Variants of an antibody Fv against ribosomal protein uS15c

Our target was the small ribosomal subunit protein uS15c from Mesangiospermae.

Target sequence: MQYFHPDNMSSAEKMKIELAKVREEFKMSESDCGSARVQVAQLTTKIKHLSSVLHKKDKHSRKGLIAMVQRRKKLLKYMRRTDWDSYCLSLSKLGLRDNPDYKF

Starting antibody Fv, with its heavy (H:) and light (L:) chains each numbered sequentially: VH: EVQLVQSGAEVKKPGESLKISCKGSGYTFTDYDIGWVRQMPGKGLEWMGDIMTQIGVPTYSEKFKVQVTISADKSISTAYLQWSSLKASDTAMYYCARGGSDDEGDDGTTYLYWGQGTLVTVSS VL: DIVMTQTPLSLSVTPGQPASISCRSSQSLLDSNGNNYLHWYLQKPGQSPQLLIYKASNRYSGVPDRFSGSGSGTDFTLKISRVEAEDVGVYYCSQSFSKLDTFGQGTKVEIK

The predicted pose of the binder on its target:
């Protein structure tokens, strides 16, 4: 019982469950595993988590956070160009704002 | 030569919005975090939060996280502190401060450079 | 939040005499590498704060050697071996051990 109780799950296991929930919410079809809007949603989940636990002295994790934010920016720029409806849905559902940098 | 120059004093009424600024110069703005510190009249220093300027990610003290917004515009090397609706209890001096680096004798966990302060007065 | 408690809150010191300020934290500020994330700032009248001591005992560049910091874990001390007129102001300890920084209440140092 203790080994399978949710309170005993590792941080990695909790993140895996949350990412699966986010994929289900943002998928465009039952077969969608990697569309830009799923990826943006999953990155936003990871960014939120890392931001909440990151200490200023942890320079390795800071670089990781920066890389995720930049990757999300690239995907948002792509969606803004190619799938306006998914772009607007992502901003609304994830609490993100439109940015002039996303036009280019 | 590192400077943090804050916007000028403000006199406001309760319920008004306000955005004060902190412009960094003499260094690469995105290499350092900017923190915000409140000092109420005759009182001590209170850390409000900080921001990772390269990516615009803030961290807030629990006391302030629903009361203010911390942001930055790296294109003009400026950090911001803003209120959507001021209260009389927001009357205070507000400082911005920049972290240090290993080259400056610390690992980025102290505040080496401070702005001159922005006095915000909120009264009916 | 980590609570930082300073004593005394006010000091009146004869010029040339020593002063000592205590800072106690609600949790240990000592990390696994042996660093204490406790810092001391001075705010002179009408000025912005300035860093004096970082990581418990390291004087920042340009800080006179009459200032010294000591302590570890939860109990820290700032000492001024000979108080001068220019040392007047409010001294704050702060911690950066957690991602949420906190300051002590401040200790006002005056010349009598």
């Amino acid at each position: 019982m203790q080994y399978f109780h949710p309170d005993n799950m590792s941080s990695a296991e909790k993140m895996k469950i949350e990412l699966a929930k986010v994929r289900e919410e943002f998928k465009m079809s039952e077969s969608d595993c990697g569309s830009a809007r799923v990826q943006v949603a999953q990155l936003t989940t990871k960014i939120k988590h890392l931001s909440s636990v990151l200490h200023k002295k942890d320079k390795h994790s800071r670089k990781g956070l920066i890389a995720m934010v930049q990757r999300r920016k690239k995907l948002l720029k792509y969606m803004r160009r190619t799938d306006w409806d998914s772009y607007c849905l992502s901003l609304s559902k994830l609490g993100l704002r439109d940015n002039p940098d996303y036009k280019f | 030569e590192v400077q943090l120059v804050q916007s000028g004093a403000e006199v406001k009424k309760p319920g008004e919005s306000l955005k004060i600024s902190c412009k960094g110069s003499g260094y690469t703005f995105t290499d350092y975090d900017i923190g915000w510190v409140r000092q109420m009249p005759g009182k001590g220093l209170e850390w409000m939060g900080d921001i990772m300027t390269q990516i615009g990610v803030p961290t807030y003290s629990e006391k302030f996280k629903v009361q203010v917004t911390i942001s930055a515009d790296k294109s003009i090397s400026t950090a911001y502190l803003q209120w959507s609706s001021l209260k009389a209890s927001d009357t205070a001096m507000y400082y911005c401060a920049r972290g240090g680096s290993d080259d400056e004798g610390d690992d980025g966990t102290t505040y080496l450079y401070w702005g001159q302060g922005t006095l915000v007065t909120v009264s009916s | 939040d980590i609570v930082m408690t300073q004593t005394p809150l006010s000091l009146s010191v004869t010029p040339g005499q020593p002063a000592s300020i205590s800072c106690r934290s609600s949790q240990s500020l000592l990390d696994s590498n042996g660093n204490n994330y406790l810092h001391w700032y001075l705010q002179k009248p009408g000025q912005s704060p300035q860093l004096l001591i970082y990581k418990a005992s390291n004087r920042y560049s340009g800080v006179p050697d009459r200032f010294s910091g000591s302590g570890s874990g939860t109990d820290f001390t700032l000492k001024i071996s000979r108080v001068e007129a220019e040392d007047v102001g409010v001294y704050y300890c702060s911690q950066s051990f957690s991602k949420l920084d906190t300051f002590g209440q401040g200790t006002k140092v005056e010349i009598k």

All structures and outcomes here are computed predictions, and none has been tested by experiment.

In the first step, the complex carrying H:I55D/L:D31E was predicted to be less stable than the starting one. H:Ile55, in CDR-H2, had rested against the target's Leu65, Ile66 and Val69, while L:Asp31, in CDR-L1, had formed a salt bridge with target Lys57. The variant could not be placed reliably on the target, so we had no new contacts to inspect. A charge against three hydrophobic side chains seemed a likelier problem than a slightly longer acid beside a lysine, but the two mutations were not separated. The start remained the best design so far.

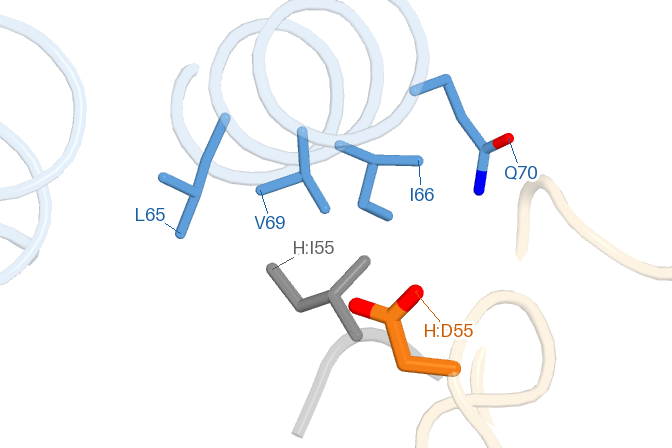
H:I55D beside target Leu65, Ile66, Val69 and Gln70, with the old side chain in gray, the new one in orange and target residues in blue. Only one of the repeated predictions is pictured each time, with dashes for its possible hydrogen bonds; the description keeps to bonds found in a majority of the models.

Next came L:K99R, in CDR-L3, and predicted binding went up. The lysine had touched target Ser52 and made a hydrogen bond to its backbone. Arginine kept both interactions and also lay along target Val53, Leu54 and His55. The charge was unchanged, so the benefit probably came from its longer reach and its broad, flat guanidinium group. Although the salt bridge between H:Asp102 and target Lys59 was lost, this became the best design so far, and the arginine was carried forward.

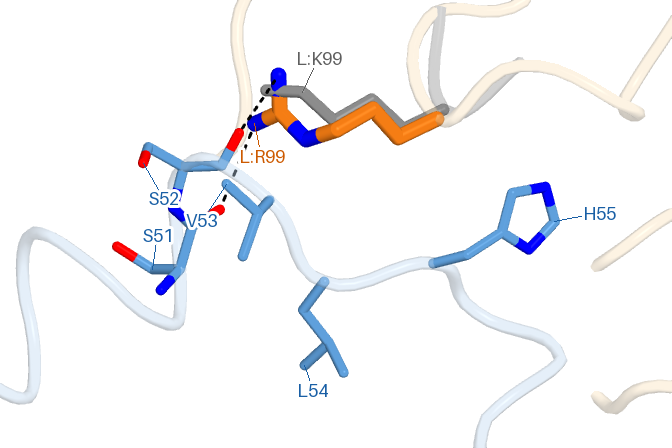
L:K99R beside the target stretch from Ser51 to His55.

With H:M52Y/H:Q54W, the complex was expected to form far less readily than with the best design so far. H:Met52 had fitted against Arg62, Leu65 and Ile66 on a target helix, and H:Gln54 had touched the same Ile66. No dependable binding arrangement emerged afterward. A hydrophobic surface does not necessarily have room for rings, and two rigid aromatics may have crowded a place that suited flexible side chains. Neither was kept.

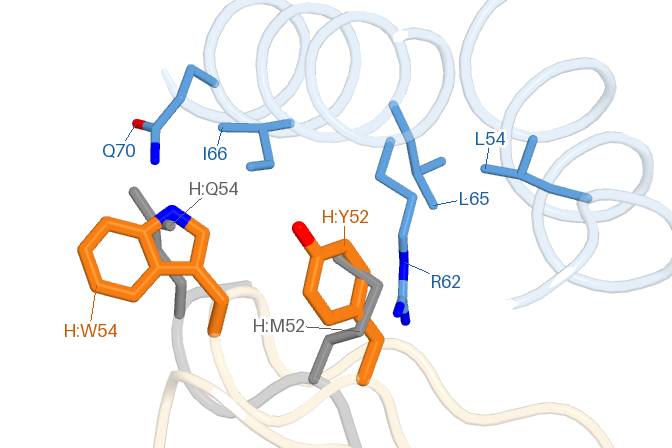
H:M52Y/H:Q54W with target Leu54, Arg62, Leu65, Ile66 and Gln70.

Given L:D31Q, the antibody was predicted to bind about as before. The aspartate's salt bridge with target Lys57 gave way to simple packing of glutamine against that lysine. This suggested that the charge at L:31 added little, as can happen when water competes for both partners of an ion pair. The best design so far kept its aspartate.

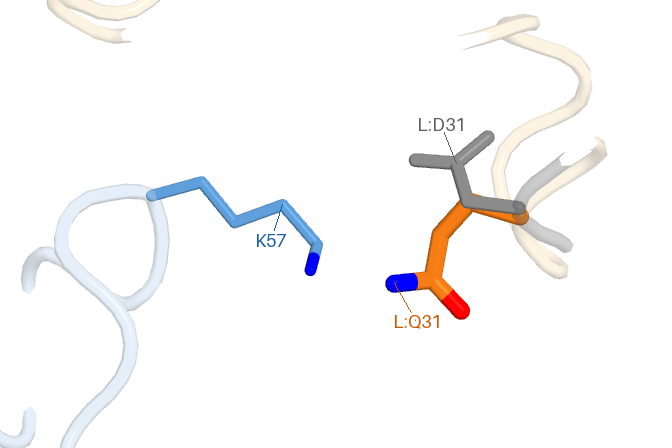
L:D31Q next to target Lys57.

Following L:S96D/L:R99K, modelled binding was worse than for the best design so far. L:Ser96 had made a backbone hydrogen bond to target His55. The aspartate instead formed a salt bridge with target Lys57, while L:Asp31 lost its own bridge to that lysine. Back at L:99, lysine held the backbone of target Ser52 but lacked the arginine's packing. The variant seemed to have traded one ion pair for another while loosening its hold on the target loop, and it was dropped.

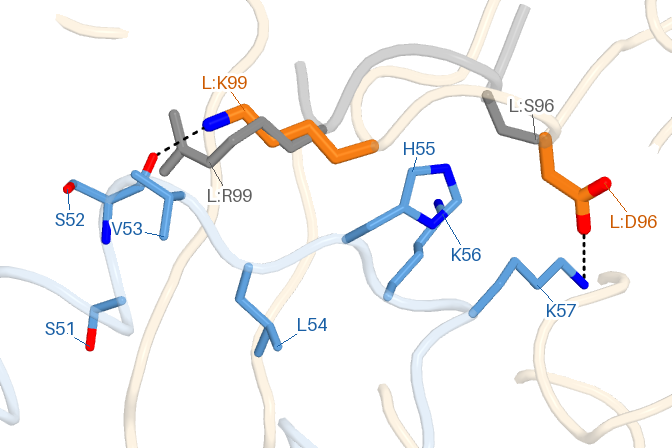
L:S96D/L:R99K along target residues Ser51 to Lys57.

For L:R99D, the computed verdict was strongly detrimental. The arginine had covered target Ser52 through His55, and with aspartate there was no trustworthy placement of the antibody at all. Because this mutation came alone, we could assign the loss to this position. A short acid presumably could neither reach along the loop nor donate a hydrogen bond to its backbone. Arginine stayed.

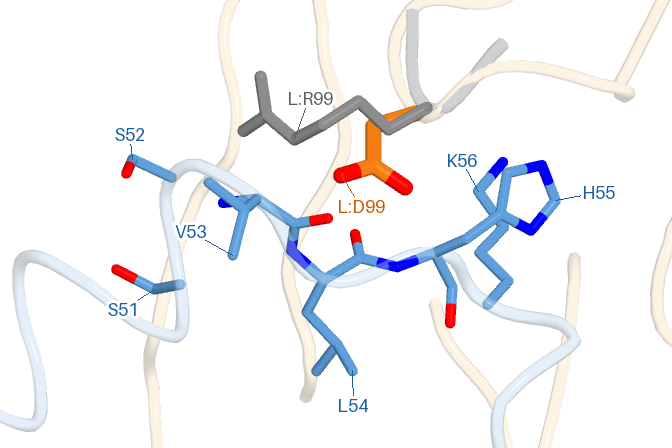
L:R99D, laid onto the earlier design's pose, with target residues Ser51 to Lys56.

Carrying H:T110F, the modelled complex appeared about as stable as that of the best design so far. Neither threonine nor phenylalanine at this CDR-H3 position made a lasting contact with the target. The extra hydrophobic surface apparently had no target surface to meet, and the mutation was not retained.

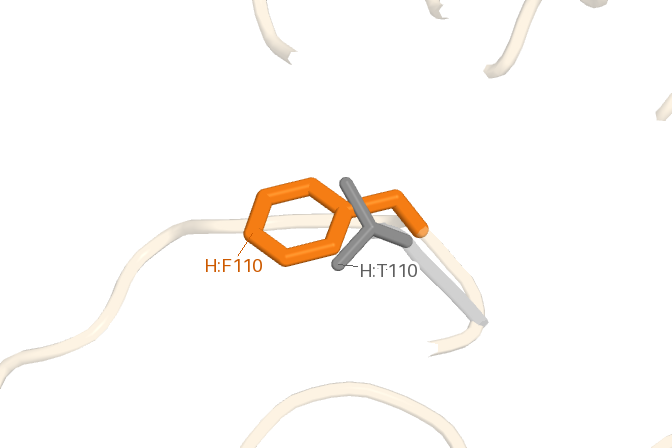
H:T110F, with no target residue near enough to be drawn.

With H:M52V/L:S98G on the antibody, predicted binding went down. H:Met52 had contacted target Arg62, Leu65 and Ile66, and L:Ser98 had made a backbone hydrogen bond to target His55. How the variant sat on the target was uncertain. Valine may have been too short to fill the methionine's place, and glycine may have made CDR-L3 too mobile. Either could have accounted for the result, and both were set aside.

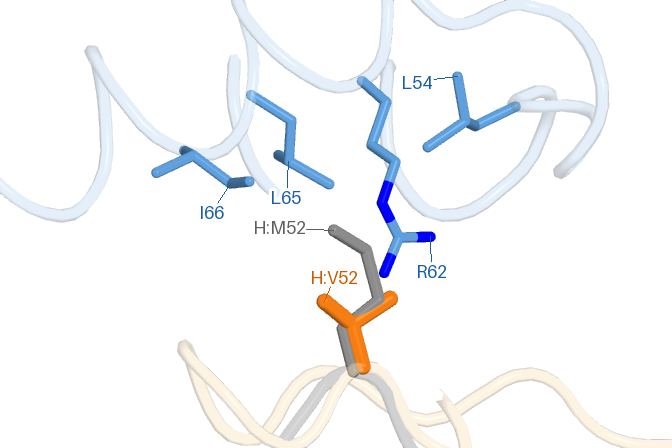
H:M52V among target Leu54, Arg62, Leu65 and Ile66.

After H:I55T/L:S98L, the complex was predicted to form less readily. The original residues had met the target's Leu65, Ile66 and Val69 patch and its His55, respectively, but the new contacts could not be established. Threonine is branched like isoleucine, yet smaller and more polar, so it plausibly suited that patch less well. Leucine might also have disturbed the light chain loop. The best design so far was unchanged.

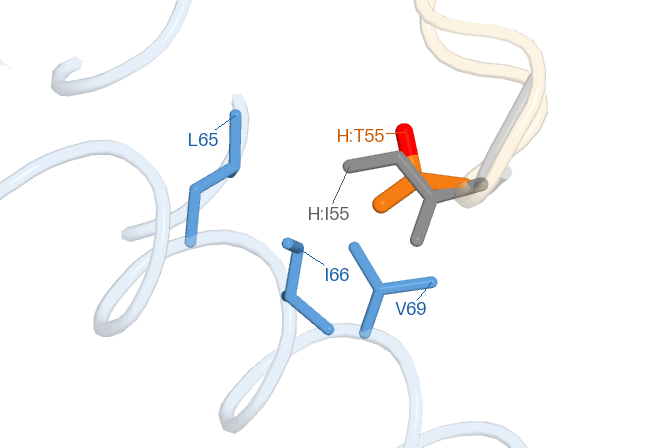
H:I55T facing target Leu65, Ile66 and Val69.

Bearing L:F97V/L:R99L, the antibody was expected to bind far less readily. L:Phe97 had made another of the backbone hydrogen bonds to target His55, close to where the arginine lay along Ser52 through His55. No convincing complex emerged for the variant. Leucine can pack, but its side chain cannot form a hydrogen bond, and valine may have altered the loop's shape. The pair was not carried forward.

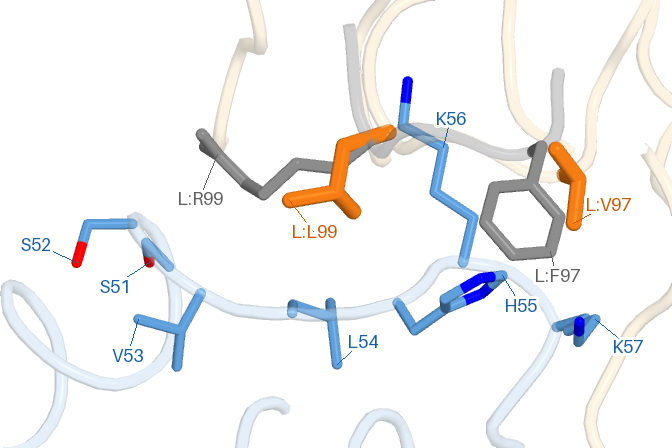
L:F97V/L:R99L with target residues Ser51 to Lys57.

Following L:Y37S/L:D101Q, the target was predicted to be bound better than by the best design so far. L:Tyr37 had leaned on target Lys57, which serine only grazed. L:Asp101 had formed a salt bridge with target Lys56, whereas glutamine had no persistent target contact. Those local losses did not explain a gain. Elsewhere, however, H:Asp102 recovered its bridge to target Lys59, and H:Asp107 came against target Lys57. The light chain mutations may therefore have let CDR-H3 settle closer. Both were carried forward.

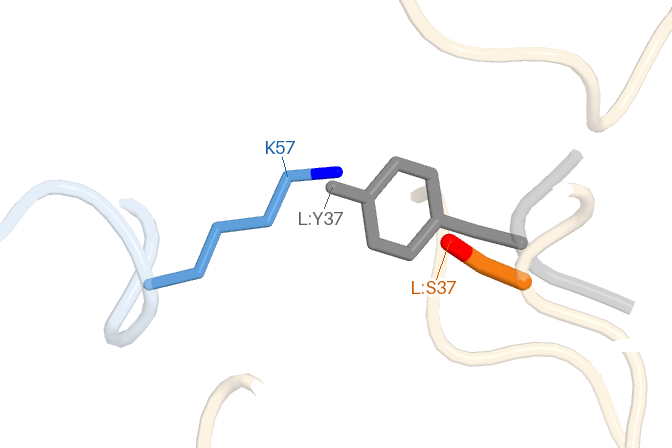
L:Y37S near target Lys57.

The next step was H:D50Y/H:Q54K, and the computed verdict was strongly beneficial. At H:50, a salt bridge to target Lys56 was replaced by tyrosine packing against that residue, and H:Thr109 gained contact with it too. At H:54, lysine touched target Ile66 as glutamine had. Remember that a lysine has a long hydrocarbon stem as well as a charge, so enclosing target Lys56 may have been worth more than that particular ion pair. Neither mutation was tried alone, and together they gave the new best design so far.

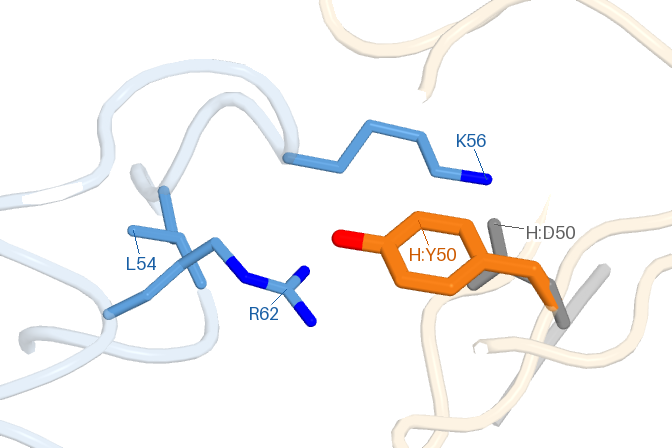
H:D50Y with target Leu54, Lys56 and Arg62.

Carrying H:G108E/H:T109E, the predicted complex appeared less stable. H:Glu108 kept the glycine's backbone hydrogen bond to target Lys56, touched target Lys57 and formed a salt bridge with target Lys59. H:Thr109 had packed against both target Lys56 and Lys57, but glutamate retained only Lys57. Meanwhile H:Asp102 switched from target Lys59 to Arg62, and H:Asp107 lost its contact with target Lys57. More acid in an already acidic loop seemed to reshuffle partners at some cost in packing, even against this basic surface. Neither glutamate was kept.

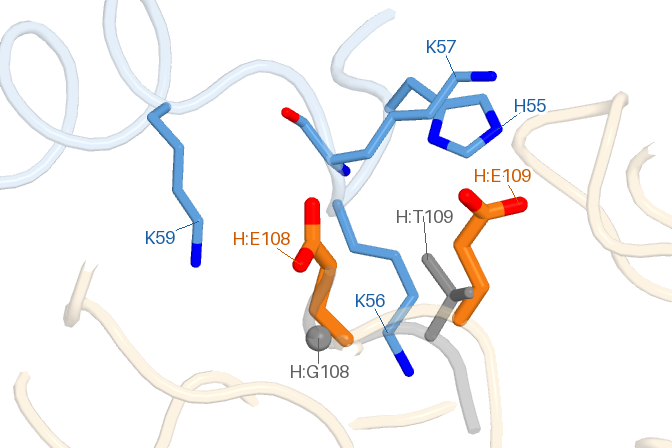
H:G108E/H:T109E beside target His55, Lys56, Lys57 and Lys59.

H:M52W/L:R99K sent predicted binding far below that of the best design so far. Methionine had fitted against the target helix and arginine along target Ser52 through His55, and their replacements could not be located with confidence. Lysine had already compared poorly with arginine at L:99, and tryptophan may have added crowding at the helix. The variant was dropped.

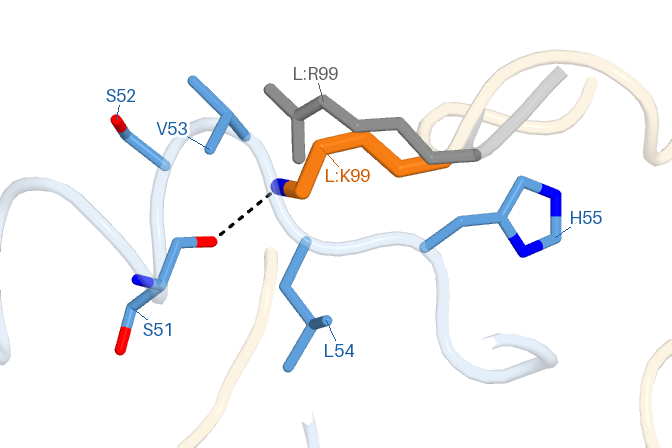
L:R99K alongside target residues Ser51 to His55.

With H:D102Y/L:R99S, the complex was expected to form far less readily. Tyrosine removed the charge that had paired H:Asp102 with target Lys59, and serine was probably too short to cover the arginine's stretch of the target. With no reliable geometry for the variant, we could not divide the loss between them. The best design so far stood.

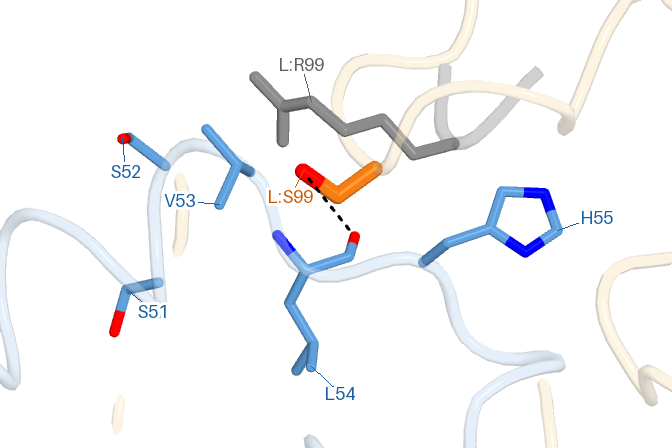
L:R99S with target residues Ser51 to His55.

Given H:M52D/H:D107Y, the antibody was predicted to bind far less readily. H:Met52 had packed against target Arg62, Leu65 and Ile66, and H:Asp107 against target Lys57, but the variant's contacts were unresolved. Even with an arginine nearby, aspartate was probably a poor partner for the leucine and isoleucine, and tyrosine may have been awkward in CDR-H3. Neither mutation was retained.

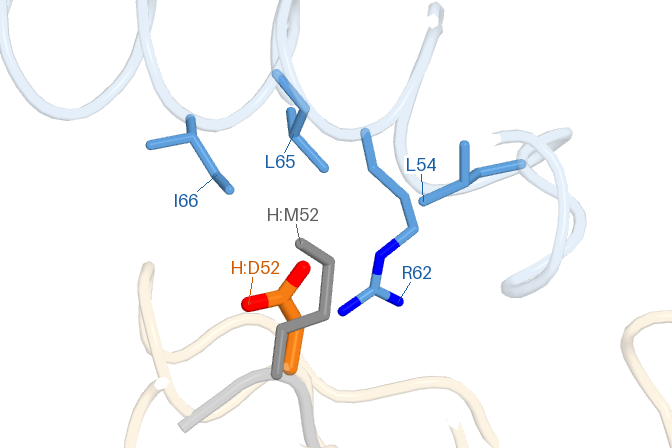
H:M52D, laid onto the earlier design's pose, with target Leu54, Arg62, Leu65 and Ile66.

Following L:S98Y/L:R99Y, modelled binding was far worse than for the best design so far. The serine's backbone had bonded to target His55 and the arginine had bonded to the backbone of target Ser52, whereas the variant found no well-defined position. Two neighboring rings may have been too bulky for such a close meeting of loops. They too were set aside.

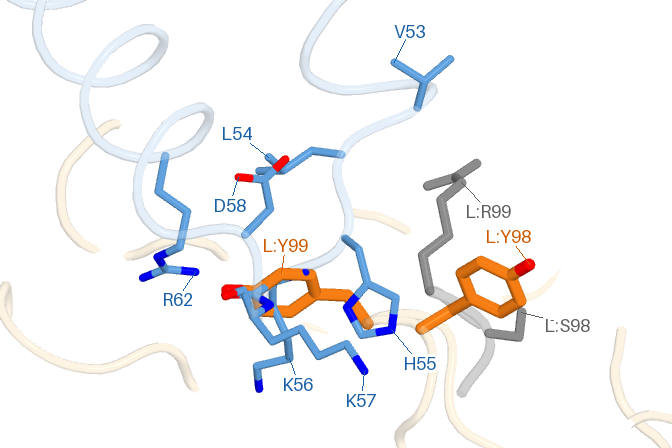
L:S98Y/L:R99Y, laid onto the earlier design's pose, with target residues Val53 to Asp58 and Arg62.

The best design overall thus carried H:D50Y/H:Q54K and L:Y37S/L:K99R/L:D101Q. Its predicted binding was far better than the start's, although its interface was modelled with only moderate confidence.

Final sequence: VH: EVQLVQSGAEVKKPGESLKISCKGSGYTFTDYDIGWVRQMPGKGLEWMGYIMTKIGVPTYSEKFKVQVTISADKSISTAYLQWSSLKASDTAMYYCARGGSDDEGDDGTTYLYWGQGTLVTVSS VL: DIVMTQTPLSLSVTPGQPASISCRSSQSLLDSNGNNSLHWYLQKPGQSPQLLIYKASNRYSGVPDRFSGSGSGTDFTLKISRVEAEDVGVYYCSQSFSRLQTFGQGTKVEIK

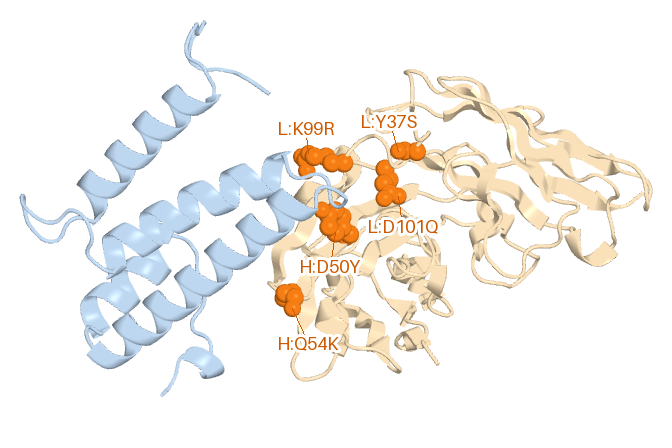
The whole final complex, with the target in pale blue, the antibody in pale orange and side chains that differ from the start as orange spheres.

So what did this target want from a binder? The predictions most clearly favored arginine at L:99, lying along target Ser52 through His55, beside backbone hydrogen bonds from L:Ser96, L:Phe97 and L:Ser98 to that histidine. On the target helix around Leu65, Ile66 and Val69, they favored medium-sized hydrophobic side chains, H:Met52 and H:Ile55, though these were only ever changed alongside other positions. They also favored H:Tyr50 against target Lys56 together with H:Lys54 against Ile66, and a small L:Ser37 together with a neutral L:Gln101.

Around these, H:Asp107, H:Gly108 and H:Thr109 lay against the target's Lys56 and Lys57. Acids met its basic residues, with H:Asp33 pairing with Lys56 and Arg62, H:Asp102 with Lys59, and L:Asp31, whose charge seemed dispensable, with Lys57. The predictions disfavored variants that replaced the arginine, put aromatic or short side chains at H:52, made H:55 polar, or added acids at H:108 and H:109. Basic as this site was, they tended to favor close packing over additional negative charge.